A histidine sits on one strand of this target, with a polar side chain and a backbone that a binder strand can pair with. Around it lie a lysine that invites a negative charge, a glutamine, and greasy patches of isoleucine, methionine and phenylalanine. How does a small protein satisfy all of them at once? The target is the HsdR N-terminal domain-containing protein of a type I restriction enzyme from Ornithobacterium rhinotracheale, and the binder is a 78-residue minibinder. Nothing here is measured: the structures are modelled, and every effect on binding is a computed judgment, drawn from how a structure prediction model rated the interface.

The target's sequence: MLTPEEWVRQHVLQFLVRSLNYRPESIGTEIPVKINGLPQRADCIVYQKAQPFILCECKKPEVKITQKTMNQILRYNQEICAPWIYLTNGIQHIVAQWHDGEIQFQPFLPENSI
The starting binder: MPLIELRDKDGNVFGWLSGEDEKVTEEDIESFMEIFKDFEPSPEAFRDLLLNALKNVESEGNKRLTELVKKAIEKVLQ

This is the structural model for those sequences.
Amino acid sequence: MLTPEEWVRQHVLQFLVRSLNYRPESIGTEIPVKINGLPQRADCIVYQKAQPFILCECKKPEVKITQKTMNQILRYNQEICAPWIYLTNGIQHIVAQWHDGEIQFQPFLPENSI
Amino acid sequence: MPLIELRDKDGNVFGWLSGEDEKVTEEDIESFMEIFKDFEPSPEAFRDLLLNALKNVESEGNKRLTELVKKAIEKVLQ
């Protein structure tokens, strides 16, 4: 039986592959990242042309997405530099474009153009 | 399908909530709204973002969600 967080992650992965046409082999999960020298793990990264393209963070539904959660994904993305971020707990959803530390909220993740 | 979208007066979407109507809680809405406080240029712009979300939910006729959104806005703007 899947944990609630893994259930959310599987739905996000299924959406990326089936609805947005990303290839499964271009999606990494549990990716090691160092933030200020401390080891962390990014939940999911979609790669395009061997570069990070979408940084996804999946939480279980009982974990409310807060300003702390948003600040954490932004801190991760300073190291990863994916031009898109997606943060969700299965109920709450935020999509944003990222450029040089600034974000712009968006209604949709991009479809795979490659 | 979005149940509640946070959208400014120009139509820019900031985020949304999904799922079954009766499973969305006031805390889901409140914590979500708080995220965007730091991304608006002023307290007035933030207030306008929240009030526009209320208008959108009201226009859809969902009384339960409308009441939850009102309560969340009151707490966030305290």

The histidine is H93 of the target. In the starting model, binder strand 2 runs beside it: W16 pairs with H93 backbone to backbone and covers H93 and V95, while S18 bonds with H93, G90 and I91. Binder helix 1 supplies the rest. D28 forms a salt bridge with target K64, S31 hydrogen-bonds to Q92, and F32, I35, F36 and F39 cover the greasy patches.

Begin on that helix. I35 touches target I65, T66, M70 and I94, and F39 rests against M70, I103 and F105. What happens with I35V + F39Y, one side chain trimmed and the other given a hydroxyl? The pair is computed to be strongly favorable, and this design becomes the current lead. V35 keeps only I65 and T66, Y39 keeps all its contacts, and S18 loses its bond to the G90 backbone. The contacts don't explain the size of the gain, though tyrosine's retained ring probably helps hold the greasy patch.

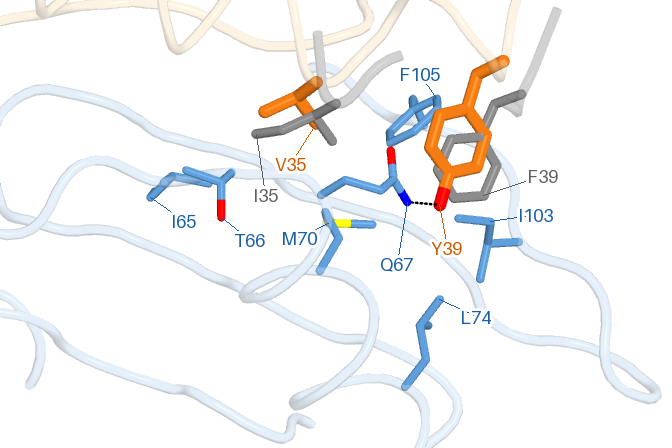
Close-up of I35V and F39Y, old side chains gray and new ones orange, with target residues I65, T66, Q67, M70, L74, I103 and F105 in blue. In every panel, a dashed line is a polar contact in that particular model; the description keeps to bonds found in a majority of the models.

Next come two neighbors on the same helix. S31 hydrogen-bonds to target Q92, and F32 lies against Q92, H93 and I94. Would S31T + F32S keep the helix in place? By the model, this design is far less likely to bind, and the lead stays. The prediction no longer settles on a docked arrangement, so there are no new contacts to read. Threonine keeps a hydroxyl, so the likelier problem is a small polar serine replacing a large aromatic ring.

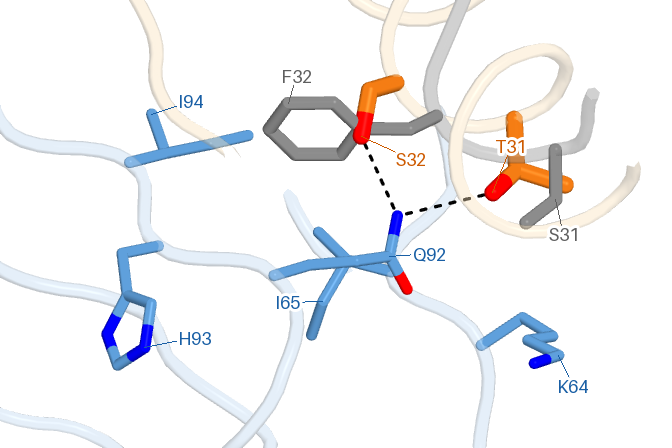
Close-up of S31T and F32S, with target residues K64, I65, Q92, H93 and I94.

V13 sits in the loop before strand 2 and touches target P107; S31 still bonds to Q92. Can the lead absorb V13D + S31A? Predicted binding is much weaker, and the lead is unchanged. Again no reliable docked pose emerges. The mutations put a charge where an apolar side chain met proline and remove the serine hydroxyl; either could contribute, and the design can't separate them.

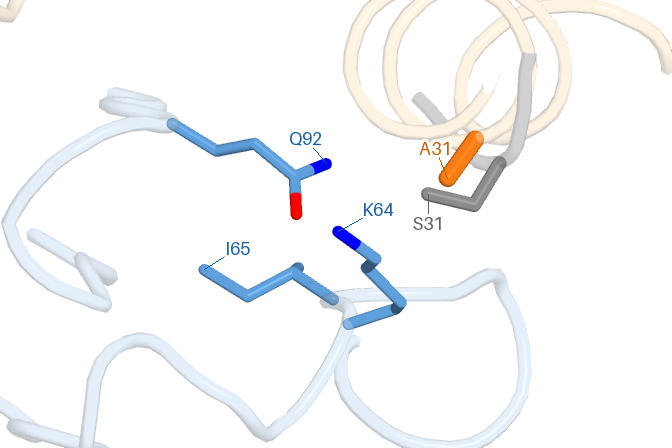
Close-up of S31A, with target residues K64, I65 and Q92.

Now for strand 2 itself. In the lead, W16 covers target H93, V95 and P107 as well as pairing with H93, and its neighbor L17 rests on Q92. Is W16F + L17R a fair exchange, ring for ring and a long side chain for a greasy one? It is predicted to be severely damaging, so the lead holds. The model finds no dependable placement. Phenylalanine is aromatic but smaller than tryptophan, and arginine brings a charge, so lost apolar surface is a reasonable suspicion.

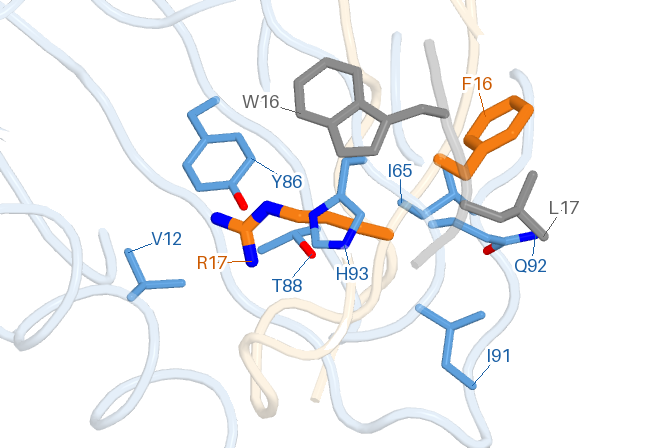
Close-up of W16F and L17R, laid onto the earlier design's pose, with target residues V12, I65, Y86, T88, I91, Q92 and H93.

Two phenylalanines meet at target F105: F14 from strand 2 and F36 from helix 1, which also reaches I94. Do they need to be aromatic, or would F14I + F36M do? This design is expected to have greatly reduced affinity, and the lead remains. Yet I14 still touches F105, and M36 still touches I94 and F105; the only listed loss is W16's contact with P107. Keeping a contact is evidently not enough, perhaps because both replacements give up an aromatic ring.

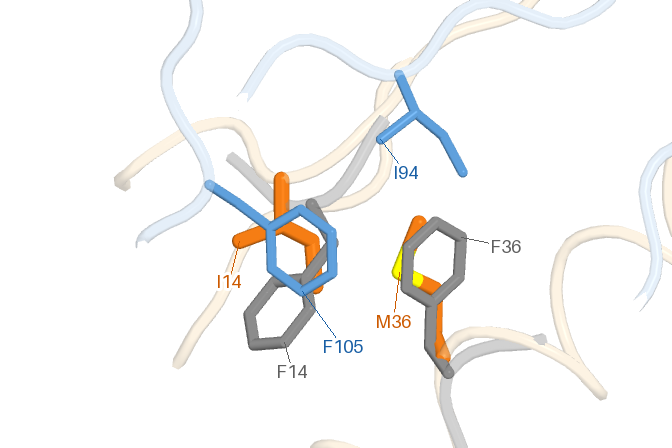
Close-up of F14I and F36M, with target residues I94 and F105.

What if F36 grows instead of shrinking? L17D + D28T + F36W enlarges that ring, puts an acid where L17 meets target Q92, and replaces D28, which holds K64 by a salt bridge, touches I91 and bonds to Q92 through its own backbone. The combination is computed to be highly unfavorable, leaving the lead in place. No confident docking survives. Threonine has no charge to offer K64, which is one plausible cause among three mutations.

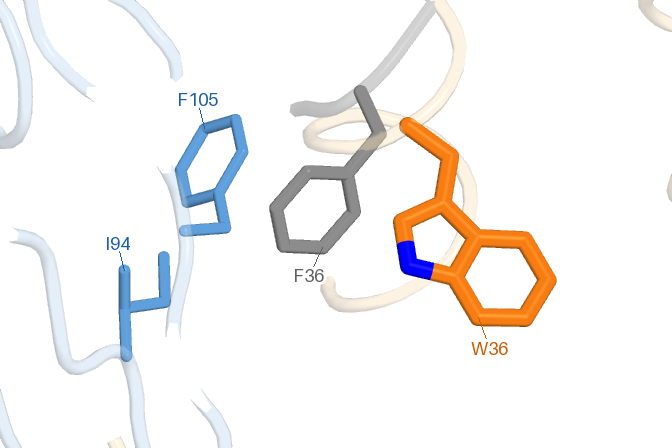
Close-up of F36W, laid onto the earlier design's pose, with target residues I94 and F105.

Return to W16, over target H93, V95 and P107, and S31, bonded to Q92. Could W16Q + S31E trade apolar cover for polar groups? By the model, binding becomes far less likely, and the lead carries on. The docked arrangement is lost. Glutamine has no aromatic ring to cover that surface, a likely part of the trouble, though the new acid at 31 may matter too.

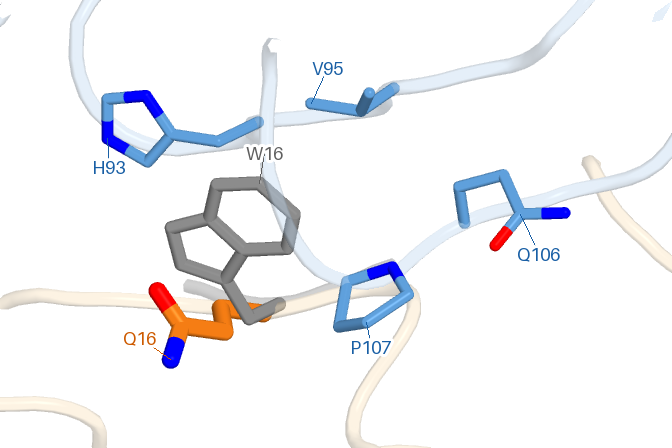
Close-up of W16Q, with target residues H93, V95, Q106 and P107.

V24, in the loop ahead of helix 1, only grazes target I91, while D28 holds K64, touches I91 and bonds to Q92. Does V24L + D28W gain by adding bulk at both places? Affinity is expected to fall sharply, so the lead is kept. The model can't place this binder with confidence. Tryptophan adds surface but removes the negative charge that met K64, and that loss probably outweighs the gain.

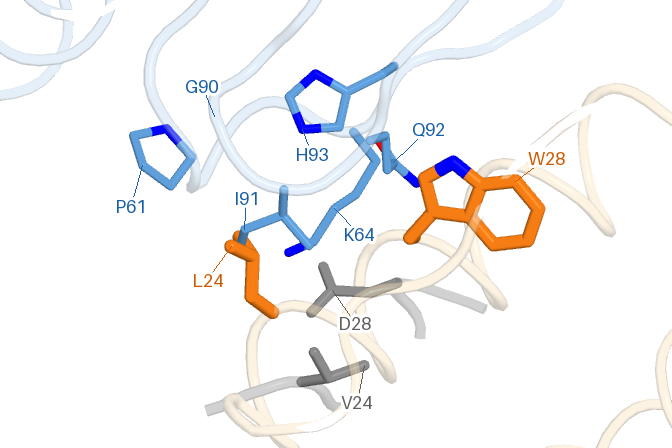
Close-up of V24L and D28W, laid onto the earlier design's pose, with target residues P61, K64, G90, I91, Q92 and H93.

F32 covers target Q92, H93 and I94, and Y39, inherited from the first design, touches M70, I103 and F105. How would F32R + Y39H fare, with a charge at one and a smaller ring at the other? It is predicted to be very damaging; the lead stands. No trustworthy pose appears. A charged arginine is a poor substitute for phenylalanine beside I94, although the histidine mutation shares the doubt.

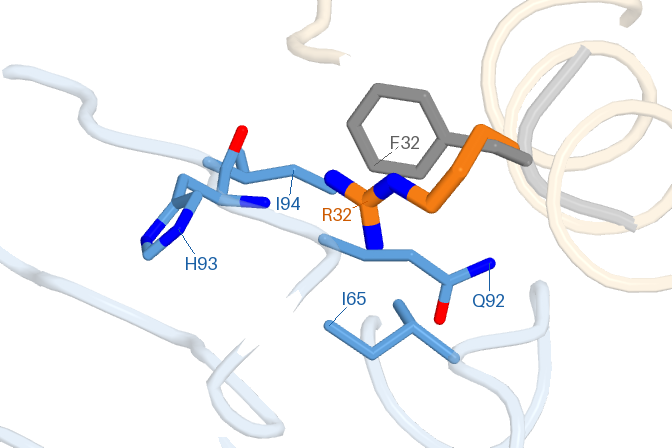
Close-up of F32R, laid onto the earlier design's pose, with target residues I65, Q92, H93 and I94.

Three consecutive strand residues change next. F14 meets target F105, G15 makes slight contact with H93, and W16 covers H93, V95 and P107. Can F14Y + G15A + W16S keep the strand working? Predicted binding is far weaker, and the lead is retained. Y14 still touches F105, but A15 has no steady contact and S16 only brushes H93. On the helix, F32 lets go of H93 and I94 while V35 picks up I94. Serine is much too small to replace tryptophan's surface, which probably accounts for some of the loss.

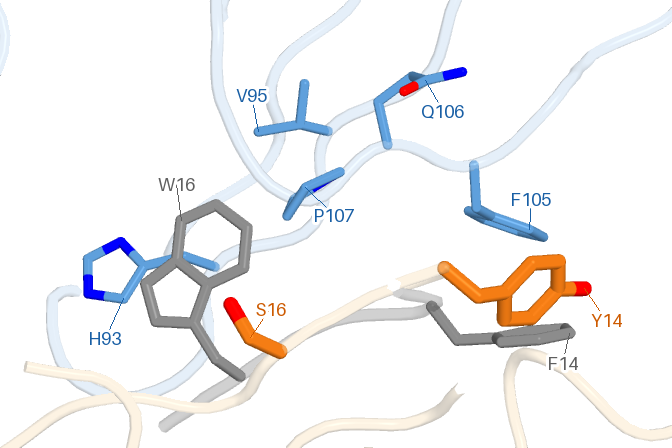
Close-up of F14Y and W16S, with target residues H93, V95, F105, Q106 and P107.

Would three helix mutations do better? D28Y + S31T + Y39L alters the salt bridge to target K64, the bond to Q92, and the ring over M70, I103 and F105. The model computes a strongly unfavorable effect, and the lead doesn't change. It gives no settled docking. Tyrosine at 28 lacks aspartate's charge and leucine at 39 lacks a ring; both losses are suspects, and neither is isolated.

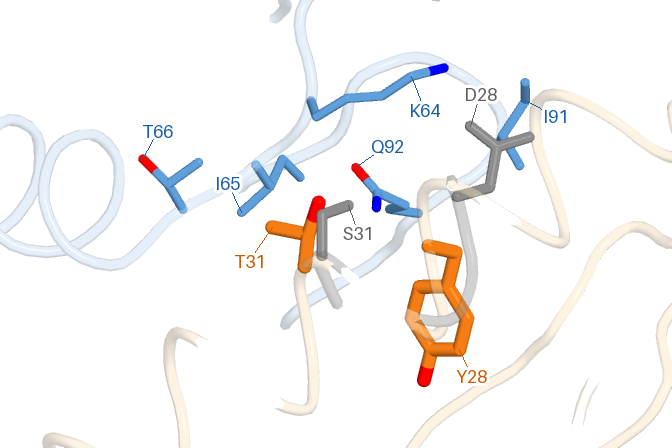
Close-up of D28Y and S31T, laid onto the earlier design's pose, with target residues K64, I65, T66, I91 and Q92.

E27 rests against target K64, one residue before D28, and S31 bonds to Q92. Is E27D + S31V gentle enough to pass, one acid for another and a small side chain for a slightly larger one? This design is much less likely to bind, by the model, and the lead survives. D27 now scarcely reaches K64, V31 touches K64 instead of bonding to Q92, and F32 loses H93, even as S18 gains a bond to the I91 backbone. Valine can't hydrogen-bond through its side chain, so the lost link to Q92 may count.

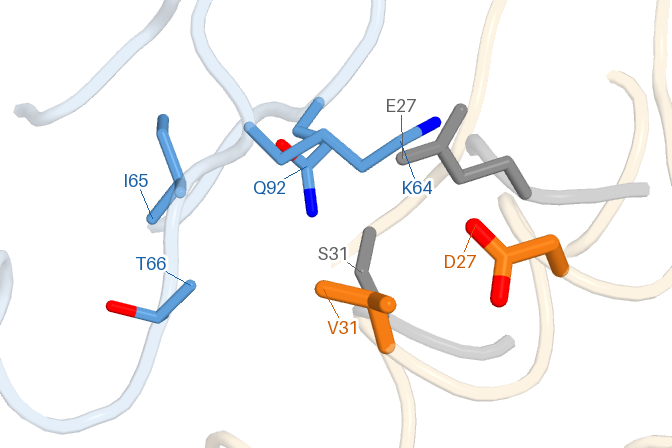
Close-up of E27D and S31V, with target residues K64, I65, T66 and Q92.

On strand 2, L17 lies on target Q92, and S18 pairs with the I91 backbone and bonds to H93. What does L17V + S18F do, with one side chain smaller and the next far larger? It is predicted to be heavily damaging, so the lead persists. The docked pose disappears. Phenylalanine's side chain can't make serine's hydrogen bonds, and its bulk may not fit there; the part played by valine is unknown.

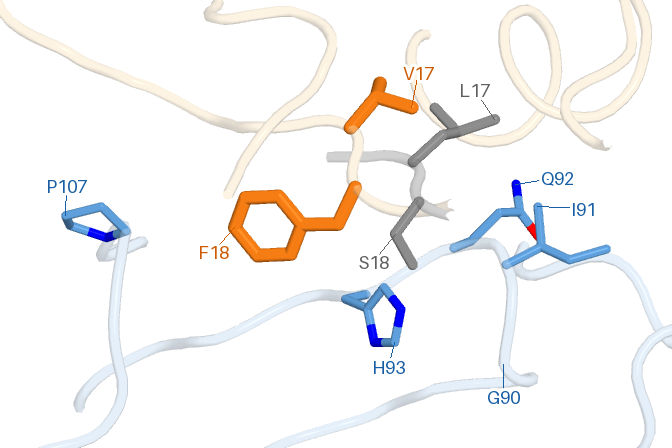
Close-up of L17V and S18F, with target residues G90, I91, Q92, H93 and P107.

Should V35 go back to isoleucine? V13Q + V35I tests that along with a polar side chain at the loop position touching target P107; V35 currently touches I65 and T66. The pair is expected to reduce affinity, plainly though less drastically than the other losing designs, and the lead stays. Q13 still meets P107, I35 adds I94, and S18 regains its bond to the G90 backbone, while W16 loses P107. More contacts, then, don't bring a better prediction. Glutamine's polarity beside proline may be a cost, but the blame can't be divided.

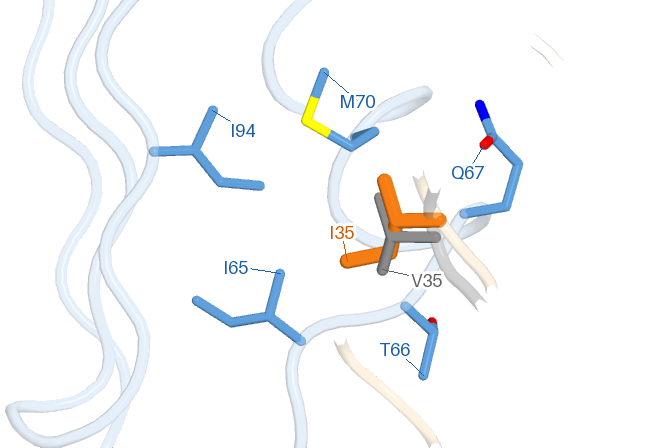
Close-up of V35I, with target residues I65, T66, Q67, M70 and I94.

F14 touches target F105, and S31 bonds to Q92. Can F14Q + S31A hold on with an amide in place of the ring and no hydroxyl at 31? Predicted binding drops steeply, and the lead goes on unchanged. The model offers no firm pose. Polar glutamine is a weak match for a phenylalanine, a sensible explanation that still leaves S31A's share open.

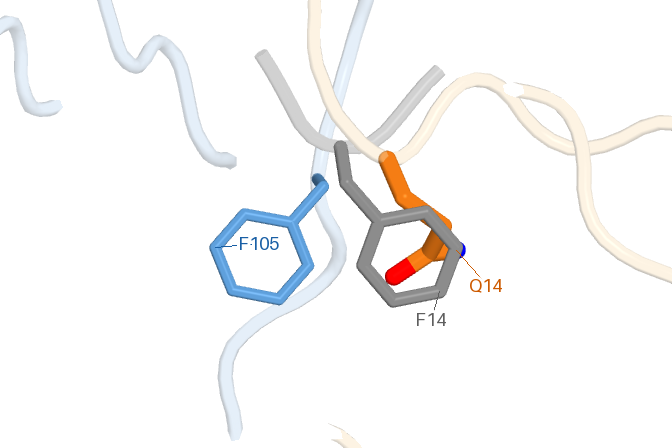
Close-up of F14Q, laid onto the earlier design's pose, with target residue F105.

What about positions mostly away from the interface? In E5V + L17I + E34M, neither E5 on strand 1 nor E34 on helix 1 has a steady target contact; only L17 does, against Q92. The trio is computed to be favorable, a clear gain, and this design becomes the current lead. I17 keeps Q92, V5 still touches nothing, and M34 bonds to target Q67 through its backbone. Isoleucine is as greasy as leucine and suits strands well, which may help, but the gain belongs to all three together.

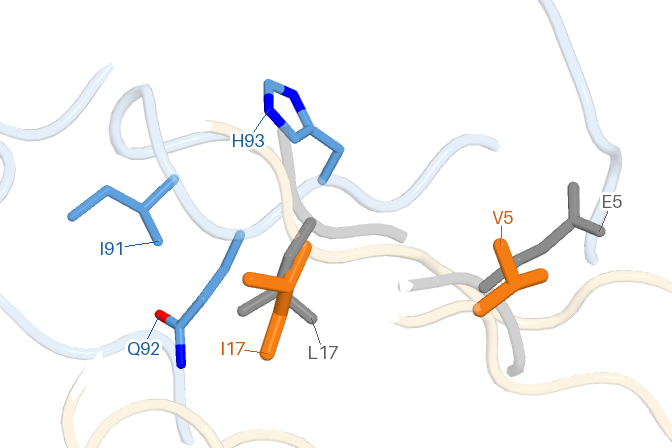
Close-up of E5V and L17I, with target residues I91, Q92 and H93.

Is that methionine worth keeping? M34E + E40L restores the original glutamate at 34, where M34's backbone bonds to target Q67, and changes E40, a loop residue with no steady target contact. The change is predicted to be advantageous, again by a clear margin, and the lead passes to this design. E34 now barely meets Q67, and L40 touches nothing steadily. The contacts don't explain the improvement; a benefit within the binder itself is possible, but it isn't shown.

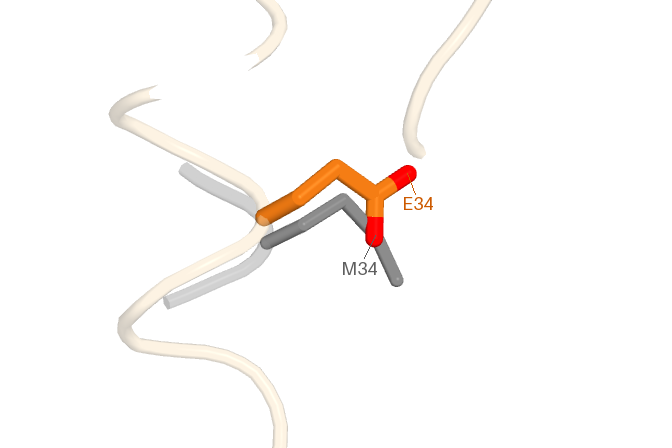
Close-up of M34E, with no target residue close enough to be drawn.

This last design is the overall best, and by the model it is far more likely to bind than the starting one. It differs from the start by E5V + L17I + I35V + F39Y + E40L.

The best binder: MPLIVLRDKDGNVFGWISGEDEKVTEEDIESFMEVFKDYLPSPEAFRDLLLNALKNVESEGNKRLTELVKKAIEKVLQ

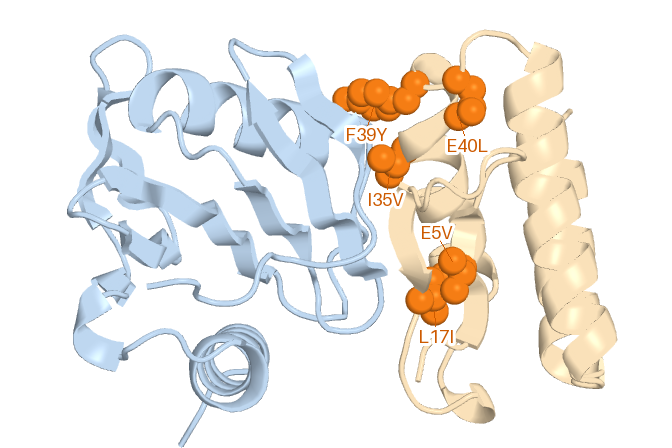
The whole final complex, target in pale blue and binder in pale orange, with side chains that differ from the start as orange spheres.

What does this target want from a binder? The predictions favor a strand beside H93 and I91 and a helix across the greasy surface. Every design changes at least two residues, so each lesson about a single position is provisional.

On the strand, keep an aromatic residue at 14 for F105 and tryptophan at 16 for H93 and V95: phenylalanine, glutamine and serine at 16 all appear in losing designs. Position 17, over Q92, favors a greasy side chain. Isoleucine sits there in the best design, arginine and aspartate only in losing ones, and valine lost alongside S18F. Keep serine at 18 for its bond to H93, and a small apolar residue at 13 beside P107.

On the helix, acids at 27 and 28 suit the positive K64, and no replacement for D28 appears in a winning design. S31 bonds to Q92, and threonine, alanine, valine and glutamate there all come with heavy predicted losses, always in company. Phenylalanine at 32 and 36 covers I94, with F36 also reaching F105. Valine at 35 and tyrosine at 39 arrive together in a winning design, and tyrosine's ring serves M70, I103 and F105.

What should a designer avoid? The predictions disfavor putting charge or small polar groups where rings and greasy side chains sit, and removing the negative charge facing K64. They also warn against counting contacts alone: some losing designs keep or gain them, and part of the improvement comes with changes at positions that touch the target little or not at all.